# Side-chain substitutions in a nanobody against a Nocardia DUF6968 protein

A helical methionine, touched by several side chains of the starting nanobody, marks this site on a DUF6968 domain-containing protein from Nocardia. Every verdict on binding here comes from a prediction, and the structures are likewise computed rather than measured.

Target sequence: MDWKHDQIARRELQRGDTPVIVRIGRPYQEGISWFCPFRIEGLQNEPFEQAAGGADSVQALYLGLKMIDTVLNSFNADGSITWDGEADLGFPRTSVSGG

Starting nanobody: QVQLVESGGGLVQPGGSLRLSCAASGFTFSDYSMNWVRQPPGKGLEWVSGIGPKYDIKTYADSVEGRFTIIRDNDKKMVYLQMTSLKTEDTAVYYCAKDLDDKTFTVGYIDSLESEGQGTQVTVSS

Predicted complex (target, then binder):
């Protein structure tokens, strides 16, 4: 993933004085499947990079945003990650765990 | 060659428990997300749960969250599905599946998954 050219969206979160940066990349097709790459910096020493699959670019993007929520919550047991001071990080939730 | 061998299925009553196992070989197991998918009688495949290669990030379909737990053991190259509070709707053939490559982690999308096994039958009936 070339983050300088293919990043399409970004959100800055905070964990204390440390920024947590969510980057969303351009969906790409591989075979019959589409993939939405994403990167989260500031959760650990190394960035978290993965891609979510979907049947088209819209579904891949949507499932990618839900996967970002899942990843952030797995590192947020103490509730220290905020978006502009709010606990709601603004990503679509996995319907059971988010709700 | 990728091999995924499922076991641990059986006949249980509603409210019962089972633990499914998946033995993996033929790829660098610790690099890939692993998944469980199932095929209920007369229906298509549906995704059940996934577990990432890093930090054991776990995902679940809404229908099983709170009742099923996915577990991986990289040393043994095993994936497990601990099922509790089983319902008749959980009756299906369960398959272990690998994500296509080490850059993907699937939630609810099965066409990017690779399954090689015969599956293991789970039957939940009174």
């Amino acid at each position: 993933m070339d983050w300088k050219h293919d990043q399409i969206a970004r959100r800055e979160l905070q964990r204390g004085d440390t920024p947590v940066i969510v980057r969303i990349g351009r969906p790409y097709q591989e075979g019959i499947s589409w993939f939405c790459p994403f990167r989260i910096e500031g959760l650990q020493n190394e960035p978290f990079e993965q891609a979510a699959g979907g049947a088209d670019s819209v579904q891949a993007l949507y499932l990618g945003l839900k996967m970002i929520d899942t990843v952030l919550n797995s590192f947020n047991a103490d509730g220290s990650i905020t978006w502009d001071g709010e606990a709601d990080l603004g990503f679509p939730r996995t319907s059971v765990s988010g709700g | 060659q990728v091999q995924l061998v499922e076991s641990g299925g059986g006949l249980v009553q509603p409210g019962g428990s089972l633990r499914l196992s998946c033995a993996a070989s033929g790829f660098t197991f610790s690099d890939y997300s692993m998944n469980w998918v199932r095929q209920p009688p007369g229906k298509g495949l549906e995704w059940v749960s996934g577990i990432g290669p890093k930090y054991d990030i776990k995902t679940y379909a809404d229908s099983v969250e709170g009742r099923f737990t996915i577990i991986r053991d990289n040393d043994k190259k095993m994936v497990y599905l601990q099922m509790t509070s089983l319902k008749t709707e959980d009756t299906a053939v369960y398959y272990c599946a690998k994500d296509l490559d080490d850059k993907t982690f699937t939630v609810g999308y099965i066409d990017s998954l690779e399954s090689e096994g015969q599956g293991t039958q789970v039957t939940v009936s009174s």

Numbering is sequential along each chain. Binder Thr59, Phe105 and Val107 meet that methionine, target Met67, while binder Lys103 and Phe105 make backbone hydrogen bonds with Ala51 on a target strand. Each round alters the incumbent, the best design so far.

## Round 1: Thr59Val

Problem: What follows when Thr59Val swaps a hydroxyl for a methyl beside the binder's CDR2 loop?

Solution: Predicted affinity is about the same, so threonine stays. Valine keeps target Met67 and adds Thr70. Elsewhere, binder Leu100 and Phe105 gain contacts with target Phe35 and Gln50, without evident benefit.

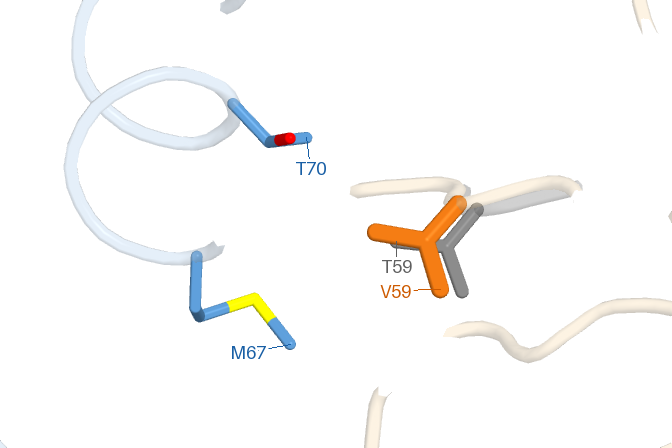
Thr59Val, with the old side chain gray, the new one orange, and target Met67 and Thr70 blue. Here and below, any dashes link polar atoms that lie close in one sampled model; the discussion ignores those that don't recur across predictions.

## Round 2: Tyr109Phe

Problem: How does Tyr109Phe, which removes a hydroxyl from the binder's CDR3 loop, fare?

Solution: It is predicted to bind more weakly. Tyrosine lies against target Ser33, Gly53, Gly54 and Ala55, hydrogen-bonding to Ser33 and the Gly54 backbone. Phenylalanine's side chain cannot form such bonds, a plausible cause, though its placement is uncertain.

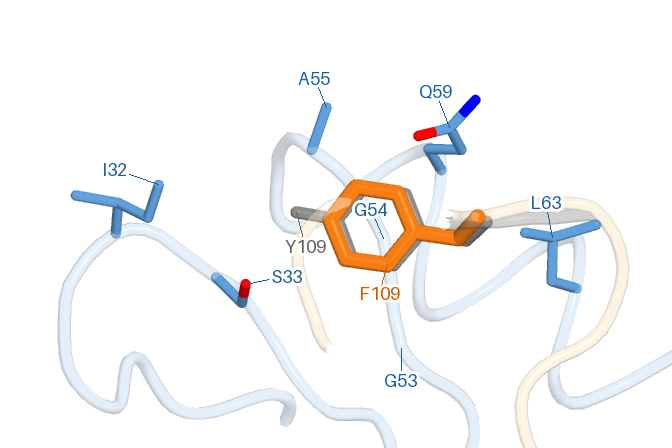
Tyr109Phe beside target Ser33, Gly53, Gly54 and Ala55.

## Round 3: Ser112Thr

Problem: Does the extra methyl of Ser112Thr, further along CDR3, matter?

Solution: Predicted binding is essentially unchanged, and serine stays. Either residue rests against target Phe35, and binder Phe105 loses its contact with target Gln50 at no clear cost.

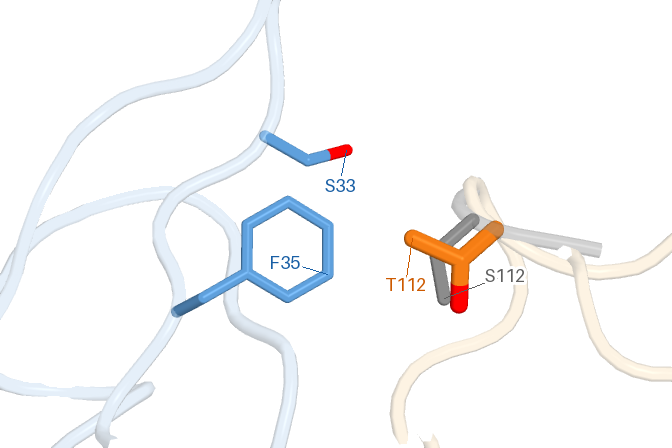
Ser112Thr with target Ser33 and Phe35.

## Round 4: Tyr109Gly

Problem: What happens when Tyr109Gly removes this binder side chain altogether?

Solution: Predicted affinity falls sharply. The model cannot place the glycine reliably, but losing the ring probably uncovers target Gly53 through Ala55 and may loosen the loop.

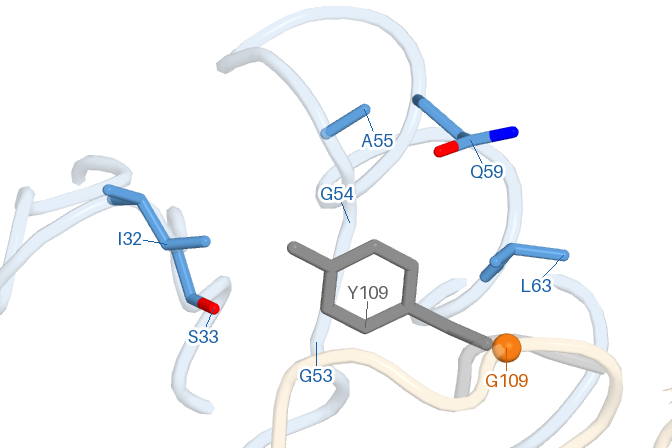
Tyr109Gly overlaid on the incumbent's pose, near target Gly53, Gly54 and Ala55.

## Round 5: Tyr109His

Problem: How does the smaller, polar ring of Tyr109His compare?

Solution: The variant is predicted to bind far more weakly, and its geometry is uncertain. Histidine may be too short to both cover the target glycines and reach Ser33.

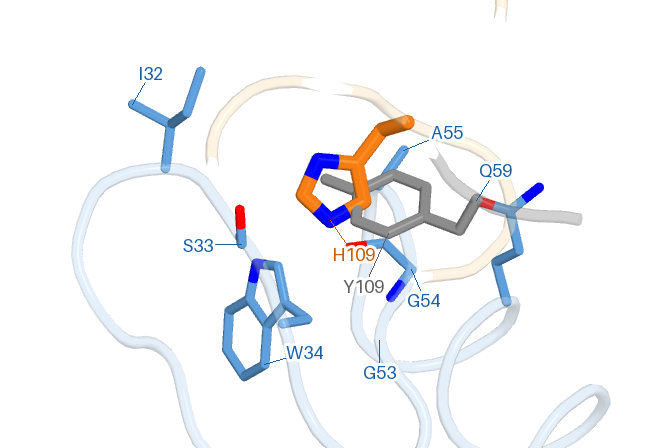
Tyr109His with target Ser33, Trp34 and Gly54.

## Round 6: Leu100Arg

Problem: What does Leu100Arg do by putting a positive charge early in CDR3?

Solution: Predicted affinity holds roughly level, so leucine remains. Neither side chain touches the target consistently here, which may explain the indifference.

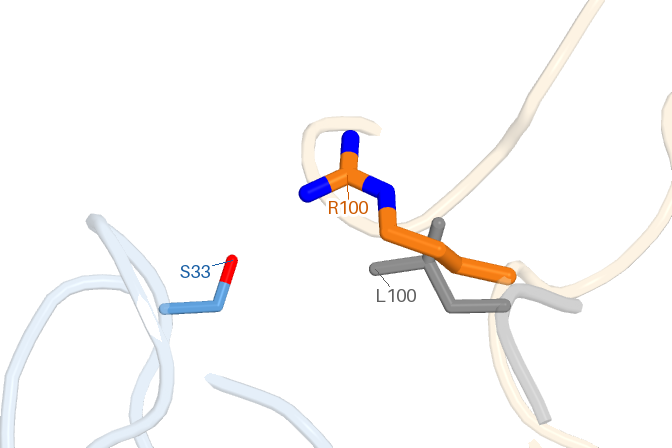
Leu100Arg shown with target Ser33.

## Round 7: Val107Met

Problem: What comes of Val107Met, which lengthens a nonpolar CDR3 side chain?

Solution: Predicted affinity rises, and this design becomes the incumbent. Valine reaches only target Met67, whereas methionine also meets Leu63 and Lys66. Its flexible chain probably settles along the helix, where even lysine offers a hydrocarbon stem.

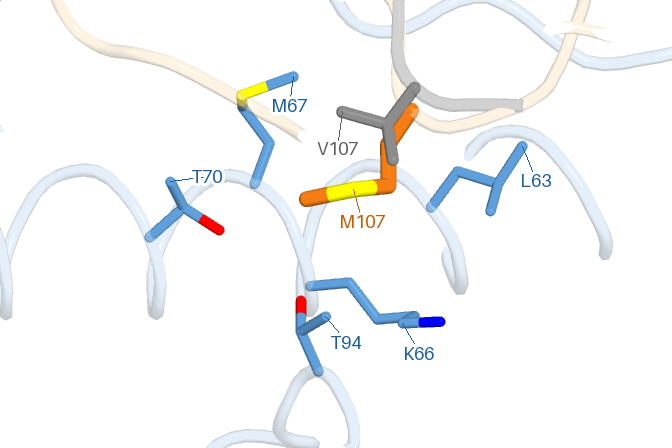
Val107Met with target Leu63, Lys66 and Met67.

## Round 8: Tyr109Trp

Problem: How does the new incumbent respond to the larger ring of Tyr109Trp?

Solution: The substitution is predicted to impair binding severely. Tryptophan still hydrogen-bonds to target Ser33 and covers Gly53 through Ala55, but loses the packing against Ser33 and the bond to Gly54. Binder Met107 also leaves target Leu63, suggesting that the bulk shifts the loop.

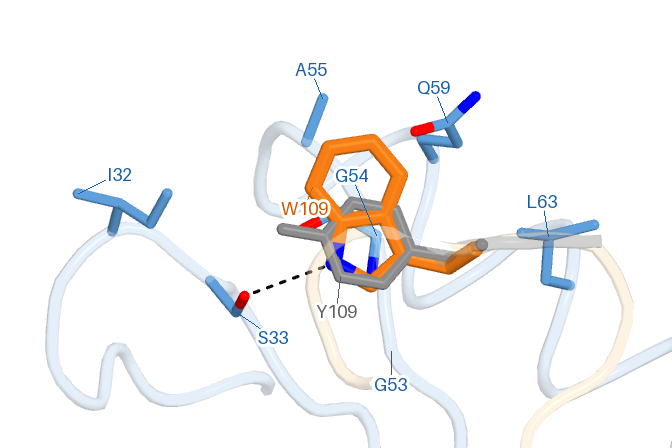
Tyr109Trp near target Ser33, Gly54 and Leu63.

## Round 9: Tyr109Ser

Problem: What if Tyr109Ser gives the binder a hydroxyl without a ring?

Solution: Predicted affinity falls steeply. No dependable pose emerges, but serine's hydroxyl presumably sits too near its own backbone to replace tyrosine's at target Ser33.

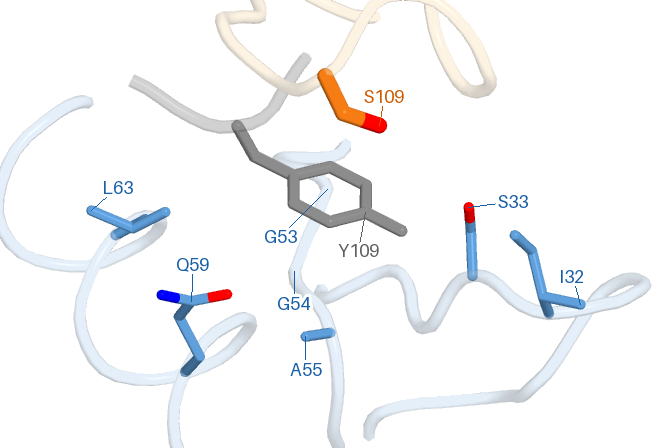
Tyr109Ser laid onto the incumbent's pose, with target Ser33 and Gly54.

## Round 10: Tyr109Asn

Problem: Where does Tyr109Asn, with an amide that donates and accepts hydrogen bonds, leave the binder?

Solution: It is predicted to bind much more weakly. Asparagine's contacts are unresolved, though it probably lacks the breadth to cover the backbone that the target's glycines leave exposed.

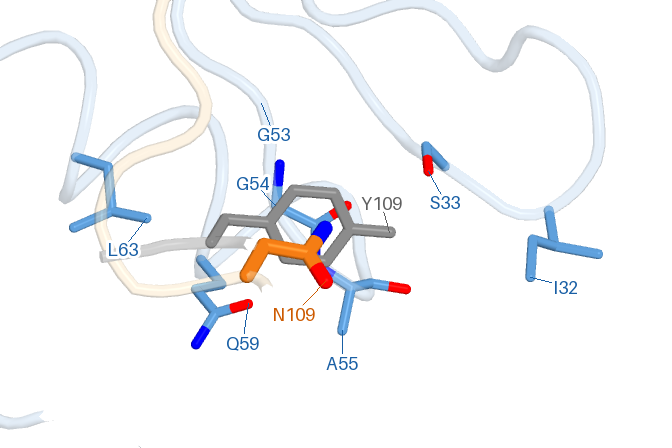
Tyr109Asn beside target Ser33, Gly53 and Gly54.

## Round 11: Tyr55Trp

Problem: What is the effect of Tyr55Trp, which enlarges a ring in CDR2?

Solution: The variant is predicted to bind more tightly and becomes the incumbent, retaining Met107. Tryptophan keeps tyrosine's contacts with target Gln44, Phe48 and Phe75 and adds Glu46 and Pro47. Its wider face seems to bridge the two phenylalanines and the neighbouring loop.

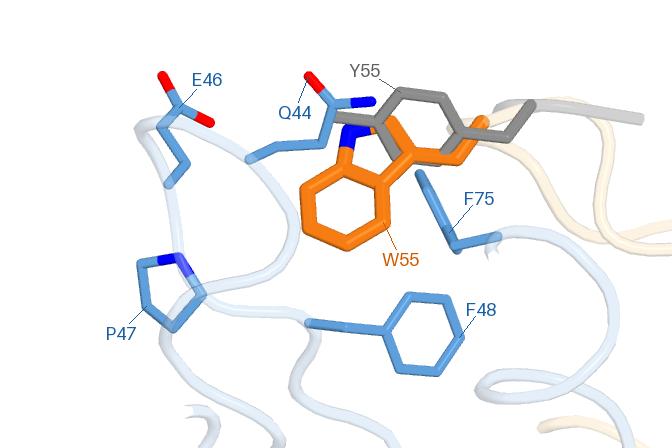
Tyr55Trp with target Gln44, Glu46, Pro47, Phe48 and Phe75.

## Round 12: Tyr109Thr

Problem: How does the short, branched side chain of Tyr109Thr serve this incumbent?

Solution: Predicted affinity falls a long way. Threonine's position is doubtful, but it is unlikely to span target Ser33 and Gly53 through Ala55 as tyrosine does.

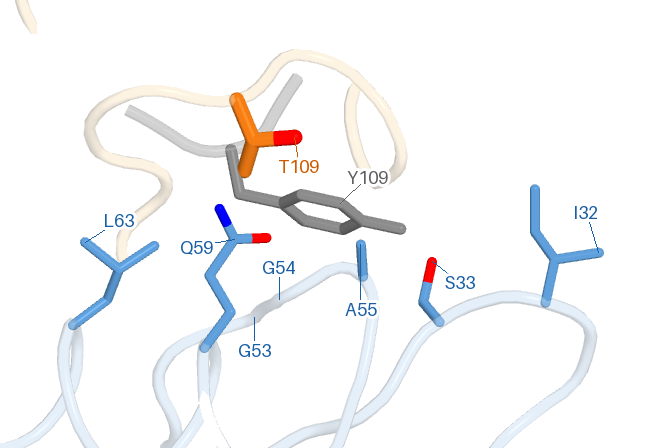
Tyr109Thr superimposed on the incumbent's pose, near target Ser33 and Ala55.

## Round 13: Trp55Thr

Problem: What results when Trp55Thr puts a small polar residue in CDR2?

Solution: It is predicted to impair binding greatly, so tryptophan stays. Threonine only grazes target Phe48 and gives up Gln44, Glu46, Pro47 and Phe75. Together with round 11, this suggests that the patch rewards broad coverage.

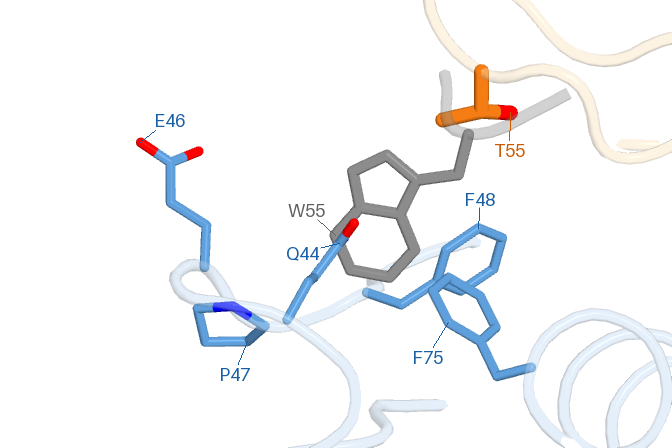
Trp55Thr with target Pro47, Phe48 and Phe75.

## Round 14: Tyr109His

Problem: How does Tyr109His fare now that the binder carries Trp55 and Met107?

Solution: Again the variant is predicted to bind far more weakly, with no trustworthy placement. Gains elsewhere apparently cannot replace tyrosine's fit against target Ser33 and the glycines.

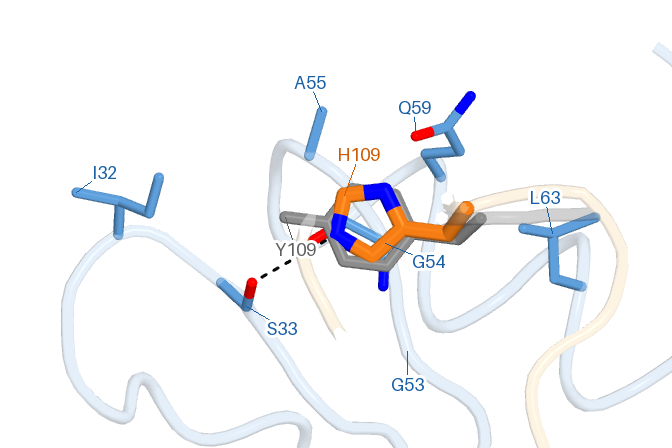
Tyr109His near target Ser33, Gly53 and Gly54.

## Round 15: Phe105Trp

Problem: What does the added aromatic bulk of Phe105Trp do in mid-CDR3?

Solution: Predicted affinity falls, and phenylalanine stays. Tryptophan keeps target Met67 and the Ala51 backbone bond, trades Gln50 for Phe38, Phe48 and Val71, and adds a backbone bond to Gly53. However, binder Trp55 loses target Pro47 and binder Thr59 loses target Met67, so the larger ring may gain contacts at its neighbours' expense.

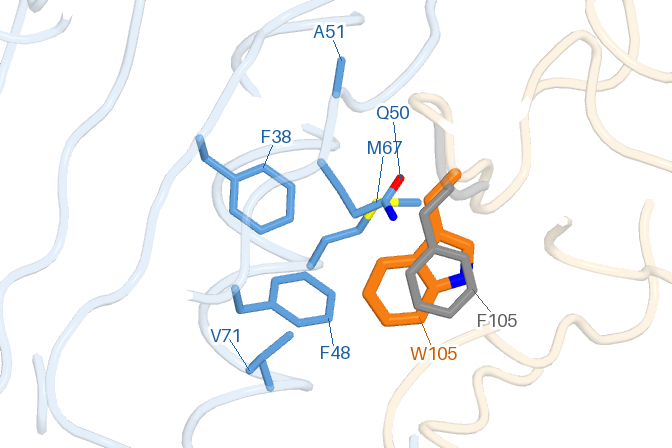
Phe105Trp among target Phe38, Phe48, Met67 and Val71.

## Round 16: Lys103Tyr

Problem: What happens when Lys103Tyr exchanges a flexible, charged CDR3 side chain for a ring?

Solution: The substitution is predicted to improve binding and is kept. Lysine offers only a backbone bond with target Ala51. Tyrosine preserves it, lies against Pro37, Glu49 and Ala51, and hydrogen-bonds to Glu49, probably putting an idle side-chain position to use. Binder Leu100 also gains contact with target Glu30 and Phe35.

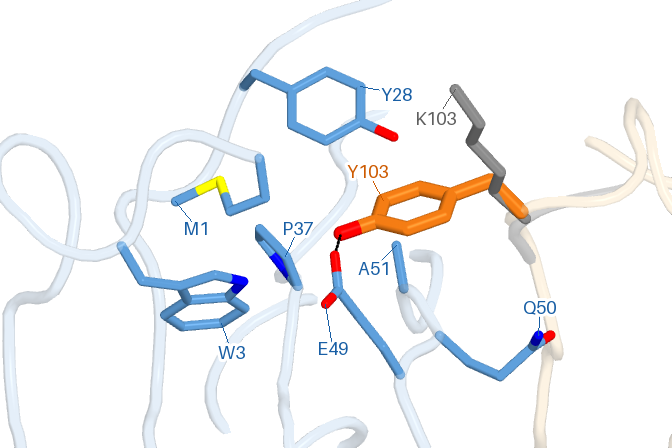
Lys103Tyr with target Pro37, Glu49 and Ala51.

## Tyr55Trp, Lys103Tyr and Val107Met together

The best design carries these three substitutions and is predicted to bind far more tightly than the start, with a confidently modelled interface.

Final sequence: QVQLVESGGGLVQPGGSLRLSCAASGFTFSDYSMNWVRQPPGKGLEWVSGIGPKWDIKTYADSVEGRFTIIRDNDKKMVYLQMTSLKTEDTAVYYCAKDLDDYTFTMGYIDSLESEGQGTQVTVSS

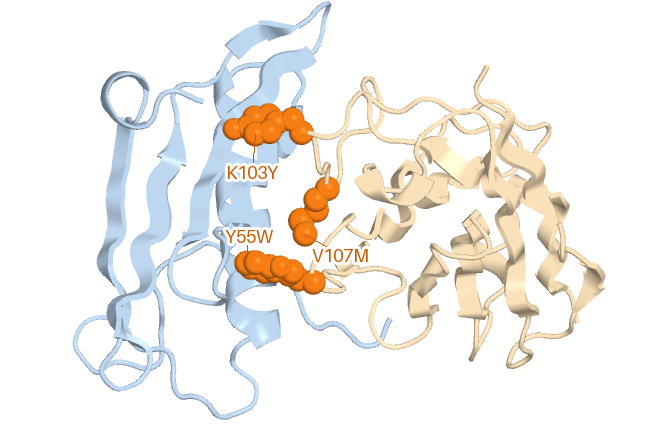
The final complex, with the target pale blue, the binder pale orange, and Tyr55Trp, Lys103Tyr and Val107Met as orange spheres.

## What this target wants

The predictions favor aromatic side chains sized to each patch. Binder position 55 suits tryptophan against target Phe48, Phe75 and the adjoining loop. Binder 103 suits tyrosine over target Pro37 and Glu49, and binder 105 suits phenylalanine against target Met67, with both backbones bonded to target Ala51. At binder 107, methionine is favored over valine along the helix, although only its contact with target Lys66 persists in the final model.

Binder 109 calls for tyrosine, apparently for both a flat ring over the target glycines and a hydroxyl at Ser33. Every replacement tried lowers predicted affinity, phenylalanine least. The predictions also argue against shrinking position 55 or enlarging 105, while the substitutions tried at 59, 100 and 112 make little difference.